Mutating an antibody Fv against a YtkA-like protein

The target was a YtkA-like domain-containing protein from a Gammaproteobacteria bacterium. Its binding site spanned several strands and their neighboring loops, a surface rich in glycines and acidic side chains.

Target sequence: MPSRLPLALALLFAPALAWNEAQTDFTVITEGGKLLAISSELSPLEINRMHDWRLRLTDGAGAPVTGARFEVQGGMPEHDHGLPTLPEVTDELEPGVYLLQGLRFHMPGRWLIEFGIRLGEDADGASLEFEL

Starting Fv: VH: QVQLQQSDAELVKPGASVKISCKASGYTFTIRIMHWVKQKPEQGLEWIGYIDLVFGIIKYNEKFKGKATLTADKSSSTAYMQLNSLTSEDSAVYFCKMSFRHYWGQGTTLTVSS VL: DIVMTQSQKFMSTSLGNRVSVTCKASQNVGLGIAWFQQKPGQSPKTLIYSASQRHSGVPDRFTGSGSGTDFTLTINNVQSEDLAEYFCQQNYNNPPTFGGGTKLEIK

Computed backbone of the complex, before any changes:
Amino acid sequence: MPSRLPLALALLFAPALAWNEAQTDFTVITEGGKLLAISSELSPLEINRMHDWRLRLTDGAGAPVTGARFEVQGGMPEHDHGLPTLPEVTDELEPGVYLLQGLRFHMPGRWLIEFGIRLGEDADGASLEFEL
Amino acid sequence: QVQLQQSDAELVKPGASVKISCKASGYTFTIRIMHWVKQKPEQGLEWIGYIDLVFGIIKYNEKFKGKATLTADKSSSTAYMQLNSLTSEDSAVYFCKMSFRHYWGQGTTLTVSS
Amino acid sequence: DIVMTQSQKFMSTSLGNRVSVTCKASQNVGLGIAWFQQKPGQSPKTLIYSASQRHSGVPDRFTGSGSGTDFTLTINNVQSEDLAEYFCQQNYNNPPTFGGGTKLEIK
């Protein structure tokens, strides 16, 4: 059995890791002490462009936190309105890396994004604030 | 700008029930998780439980199962805690606290007295 | 349940001094620690979350540090308005649990 060819072919056709550390745009620590790293498809962020984010959730030891459920809300506190879209985490691309689809920031200014996170029966959460 | 407004102090007899409300105002996001906390004079804080309006989950500290019942009305942004079979040990200040560490209600003092 | 211990129940200091309030967890809680300030007759107020992140509007003189089991809230340049009780809380595992509190007095 030519293990060389299957291994070499798997490495050639294996997708790149779902997470690239050099592309981390934001990092926050959840209320439960986990690290949430965020990579935007659109970097730098641009007004009124639909795009996706990748979310990497790791525990205090750096191990991936798998099987998380997310609920995402956003808005502009100074303008008292939300996101123009309904972004949703649609996939866990690899252990601890999640695809958040459907983001669009329609105005310049200060944005607040809240991540509700469920880990089995435990609740966690994080907030991200940025200027666009 | 966000406020959590709790219902007024209560003076009740042993064996009664009471329902404490906590209304959120000035918050542009949907309320996700409302926690309830008990504080007795000169004692620490105890977590009672939470209600998660997004995932439809209610979680109680085992110590308070059967004592407390958490409910909420999402359309009015109001959470409720009912305390049953009251005794003098239930006399305390009760706080609601919004998840994401930001906001505490002003507290509701419950006095259970014969 | 994770037991949170604040070994100092009372602390006394003078204006301008530096004080450290400590909190020890009975097991590893990572960075899942919050610190609250409660002034007499008031509800608690969040100072620090995620071990070291200041809540909006909290002065820079409040700093949080530590990870795992040993945590510290440091108050630099103590002011008269810092007269309060300080609580730690772990949010790492359910049920969330609080320390017993440390009352800070200012001479």

All structures here were computer models, and the binding outcomes were predicted from them, not measured. Antibody residues are marked HC (heavy chain) or LC (light chain), and unmarked residues belong to the target. Numbering is sequential along each chain.

At the start, CDR-H1 lay against Glu71, Gln73 and Glu114, and CDR-H2 reached from Arg69 to Arg118 and Glu121. CDR-H3 bridged Glu31 and Ala126, while the light chain met Ile29 and Asp122.

LC Leu31Ile, in CDR-L1, scored below the starting design. The leucine had rested against Ile29 and Gly33. Isoleucine is equally large but branches closer to the backbone, which may have spoiled the fit, although the modeled complex was too uncertain to show this. The starting Fv remained the working design.

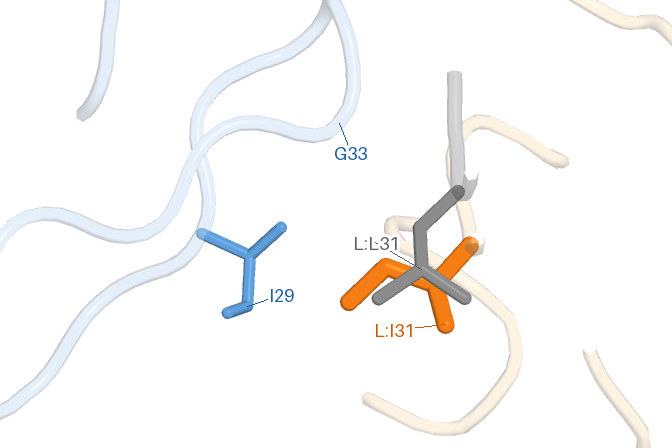
LC Leu31Ile near Ile29 and Gly33, with the old side chain gray, the new one orange and target residues blue. Throughout, dashed lines are the polar contacts of just the one model drawn; the discussion ignores those that don't recur across predictions.

HC Thr28Phe, in CDR-H1, was predicted to boost binding and entered the working design. Threonine had only grazed Asp80 and His81, whereas phenylalanine settled onto Gly75. Glycine leaves its backbone exposed, plausibly offering a flat seat for a ring. Nearby, HC Thr30 gained a hydrogen bond to Gln73.

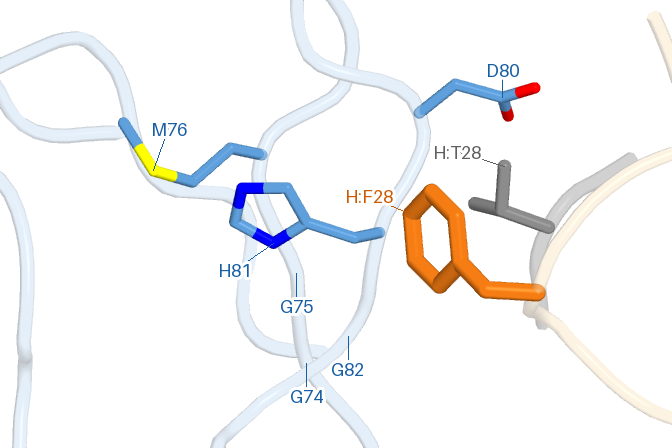
HC Thr28Phe with target Gly75, Asp80 and His81.

HC His102Asn, in CDR-H3, made the Fv less likely to bind, by the model, and was dropped. Neither side chain touched the target consistently. Elsewhere, HC Ile57 lost contact with Glu121, while HC Phe29 and LC Gln53 gained packing. These mixed shifts did not explain the result.

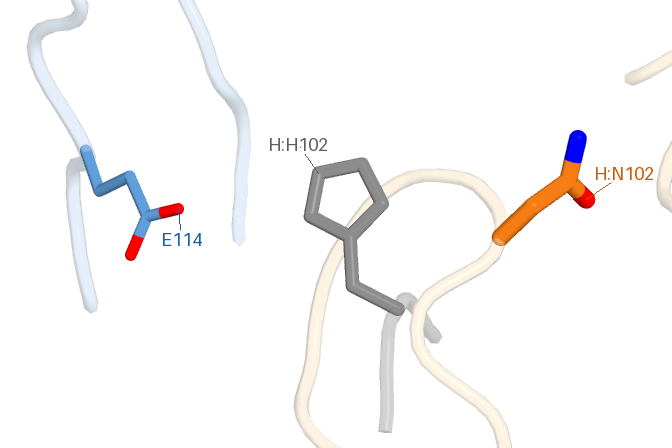
HC His102Asn with target Glu114.

With LC Gly32Ala, in CDR-L1, the Fv was expected to be a stronger binder, and it became the working design. The glycine had skimmed the target from Glu31 to Gly33. Alanine sat against the target's Gly32, its methyl probably filling a small gap. Contacts at Glu114 also changed, as HC Tyr27 gained packing and a hydrogen bond there and HC Arg32 lost its salt bridge.

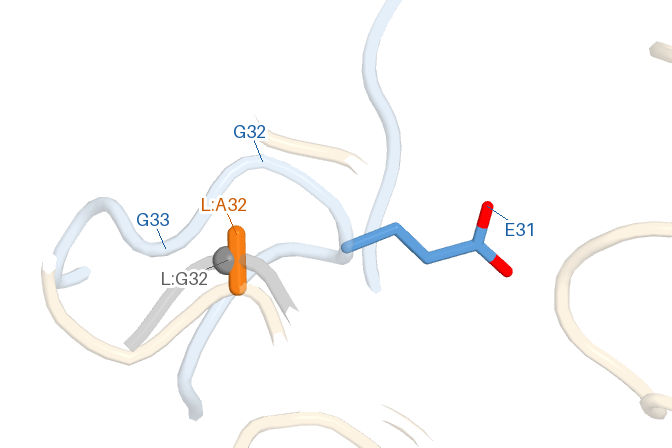
LC Gly32Ala beside target Glu31, Gly32 and Gly33.

LC Leu31Asn scored far below the working design and was discarded. Leucine had provided a nonpolar partner for Ile29, a role that suits a polar amide poorly. That explanation remained tentative, because the mutant could not be placed reliably on the target.

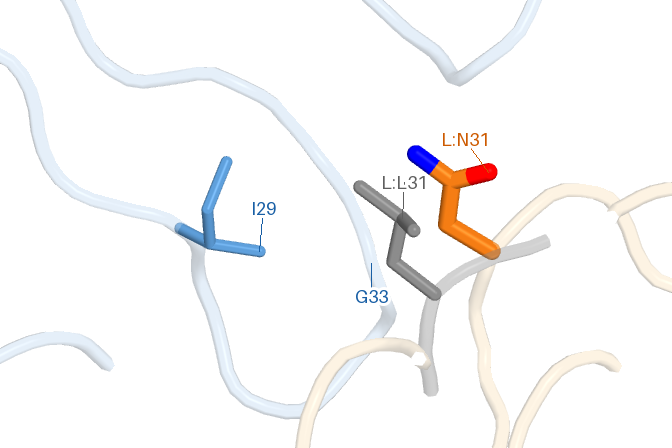
LC Leu31Asn near target Ile29 and Gly33.

HC Ser99Lys, in CDR-H3, was predicted to diminish binding, so serine stayed. Its hydroxyl had hydrogen-bonded to Glu31. Lysine merely leaned on that glutamate, forming no salt bridge despite their opposite charges. CDR-H2 gained salt bridges to Arg118 and Glu121, but HC Tyr27 lost Glu114 and HC Phe29 lost Gly75, suggesting that the longer side chain shifted the interface.

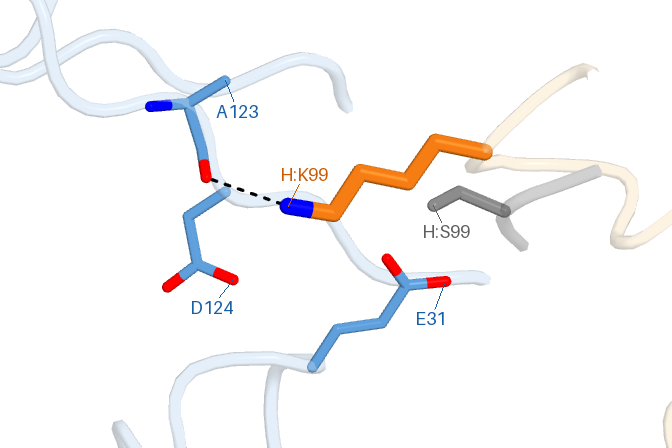
HC Ser99Lys with target Glu31, Ala123 and Asp124.

HC Arg32Ile + Phe100Pro scored above the working design and replaced it. In CDR-H1, arginine's salt bridge and hydrogen bond to Glu71 gave way to an isoleucine that only brushed Glu114 and Gly116. In CDR-H3, proline kept the packing against Glu114, Gly125 and Ala126 but lost the backbone hydrogen bonds to Glu31 and Ser127. Its neighbor HC Arg101 gained a salt bridge to Glu114. Proline may have stiffened the loop in a useful shape, but neither mutation was tested alone.

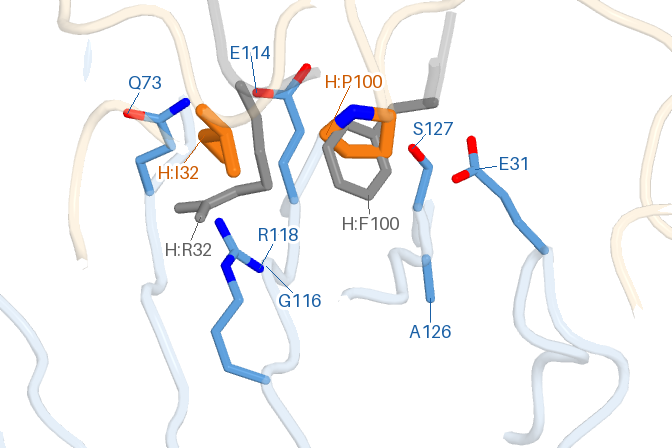
HC Arg32Ile + Phe100Pro among target Glu31, Gln73, Glu114, Gly116 and Ala126.

HC Arg101Val, in CDR-H3, was expected to give a weaker binder and was not kept. Arginine had lain along Leu112 and Glu114 and paired with the latter's charge, whereas valine retained only the packing against Glu114. HC Tyr50 also lost its hydrogen bond to Ala123, and HC Lys59 switched its salt bridge from Asp122 to Glu121.

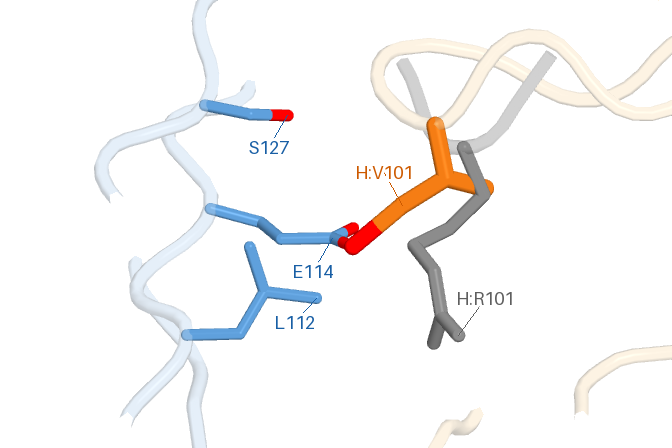
HC Arg101Val with target Leu112, Glu114 and Ser127.

HC Arg101Ser left predicted binding about unchanged, and the working design kept arginine. Serine scarcely reached Glu114, lost the same salt bridge as valine and brought the same shifts in CDR-H2. The missing charge pair therefore could not by itself explain valine's result. Perhaps this loop tolerated a polar residue better than a branched, nonpolar one.

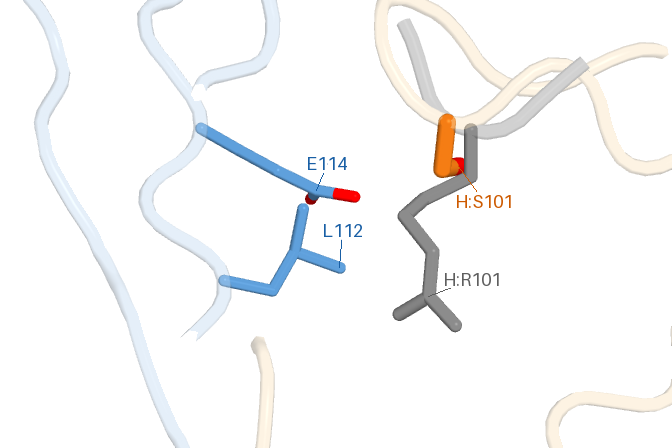
HC Arg101Ser with target Leu112 and Glu114.

By the model, HC Asp52Ser + Val54Asn, in CDR-H2, was more likely to bind, and both mutations were carried forward. Asparagine preserved valine's packing against Glu71 and added a hydrogen bond to it. Serine lightly touched Ala123, where aspartate had made no lasting contact. HC Tyr50 gained a hydrogen bond to Asp122 and the HC Phe55 backbone gained one to Arg118, though HC Lys59 lost its salt bridge to Asp122. Adding a donor and removing a negative charge could both have suited this acidic surface.

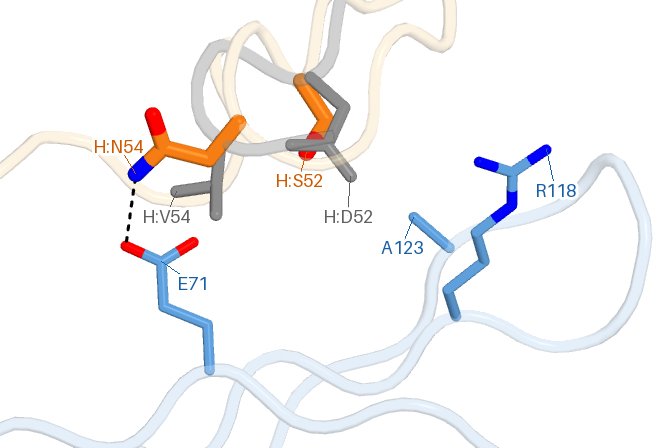
HC Asp52Ser + Val54Asn with target Glu71, Arg118 and Ala123.

HC Tyr50Phe + Phe55Tyr, also in CDR-H2, was predicted to diminish binding sharply and was set aside. Without its hydroxyl, HC Phe50 still touched Ala123 but lost the hydrogen bonds to Asp122 and the Ala123 backbone. HC Tyr55 bonded to the Glu71 backbone but gave up phenylalanine's packing against Arg69, Phe70 and Ile117. In CDR-H1, HC Ile31 took up contacts as HC Ile32 lost them. Either mutation, or both, could have been responsible.

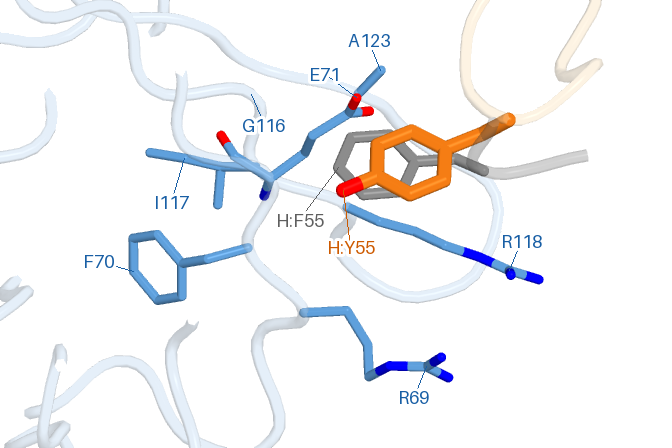
HC Phe55Tyr with target Arg69, Phe70, Glu71 and Arg118.

HC Phe28Tyr + Tyr50Arg scored below the working design, which stayed as it was. HC Phe28 had by then moved onto Asp80 and His81, and tyrosine kept only Asp80. HC Arg50 formed a salt bridge with Asp122, but the former tyrosine's hydrogen bonds and its packing against Ala123 disappeared. The new charge pair apparently did not repay the combined losses.

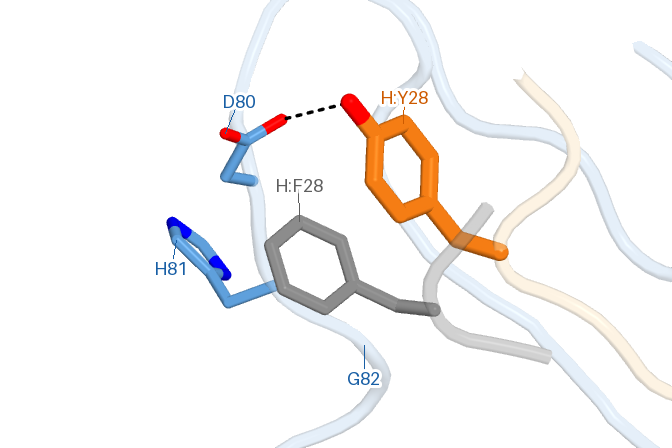
HC Phe28Tyr beside target Asp80, His81 and Gly82.

A much weaker binder was expected from HC Phe29Trp + Phe55Tyr, and it was discarded. In CDR-H1, the bulkier tryptophan left Gln73 and Glu114 and spread toward Gly75, Pro77, Gly82 and Leu112, while HC Thr30 lost its backbone bond to Gln73. HC Tyr55 hydrogen-bonded to the backbones of Arg69, Glu71 and Gly116 but packed less widely. Both larger rings may have fitted their original seats poorly.

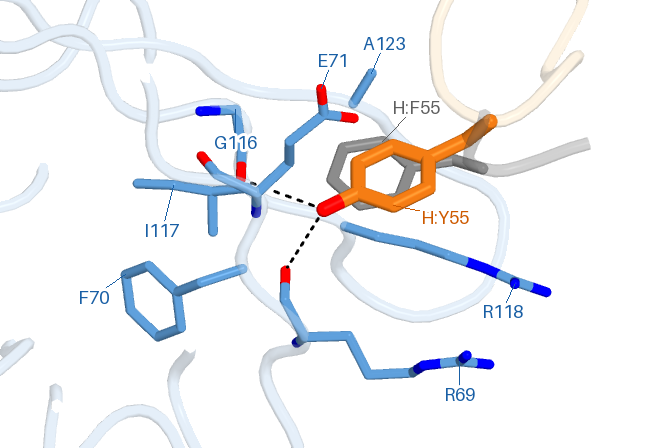
HC Phe55Tyr among target Arg69, Glu71, Gly116 and Arg118.

HC Phe28Tyr + Phe55Tyr was less likely to bind, by the model, and was not adopted. HC Tyr28 lost Asp80 and His81 and found no stable partner. HC Tyr55 bonded to the Gly116 backbone but withdrew from Arg69, Phe70 and Glu71, and HC Ile32 again ceded its packing role to HC Ile31. The added hydroxyls seemed to cost more in fit than they returned in hydrogen bonding.

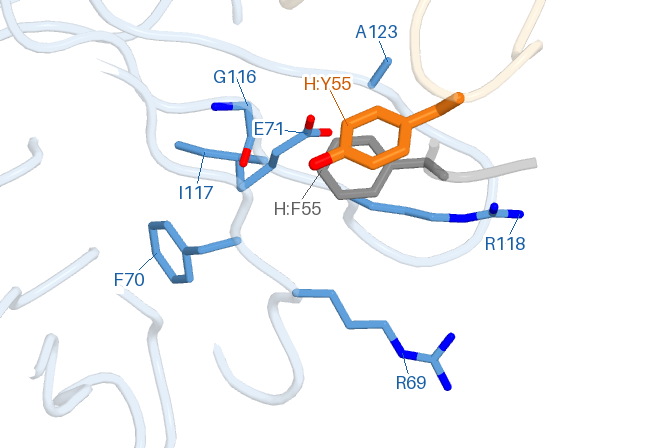
HC Phe55Tyr near target Glu71, Gly116, Ile117 and Arg118.

The best design overall combined HC Thr28Phe + Arg32Ile + Asp52Ser + Val54Asn + Phe100Pro with LC Gly32Ala. It scored far above the starting Fv, and its interface was modeled with confidence.

Final Fv: VH: QVQLQQSDAELVKPGASVKISCKASGYFFTIIIMHWVKQKPEQGLEWIGYISLNFGIIKYNEKFKGKATLTADKSSSTAYMQLNSLTSEDSAVYFCKMSPRHYWGQGTTLTVSS VL: DIVMTQSQKFMSTSLGNRVSVTCKASQNVGLAIAWFQQKPGQSPKTLIYSASQRHSGVPDRFTGSGSGTDFTLTINNVQSEDLAEYFCQQNYNNPPTFGGGTKLEIK

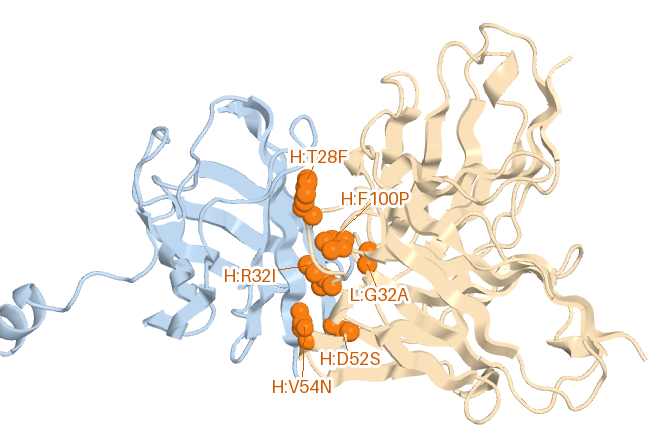
The final complex, with the target pale blue, the Fv pale orange and side chains that differ from the start as orange spheres.

Against this target, the predictions favored closely fitted nonpolar side chains: HC Phe28 by Asp80 and His81, LC Leu31 on Ile29, and LC Ala32 on the target's Gly32. The best design also kept HC Phe29 over Gln73 and Gly74, and HC Phe55 across the strands carrying Glu71 and Arg118. At the acidic residues, the predictions favored neutral hydrogen-bond donors, namely HC Ser99 for Glu31, HC Tyr50 for Asp122 and, in company with HC Ser52, HC Asn54 for Glu71. HC Ile32 and HC Pro100 were favored as a pair around Glu114, and HC position 101 accepted arginine or serine.

The predictions disfavored isoleucine or asparagine at LC position 31, valine at HC position 101 and asparagine at HC position 102. Every design with tyrosine at HC position 28 or 55, or tryptophan at HC position 29, also scored lower, though always alongside another mutation. Nor did designs with a new positive charge at HC position 50 or 99 fare well: on this acidic surface, fit appeared to matter more than opposite charge.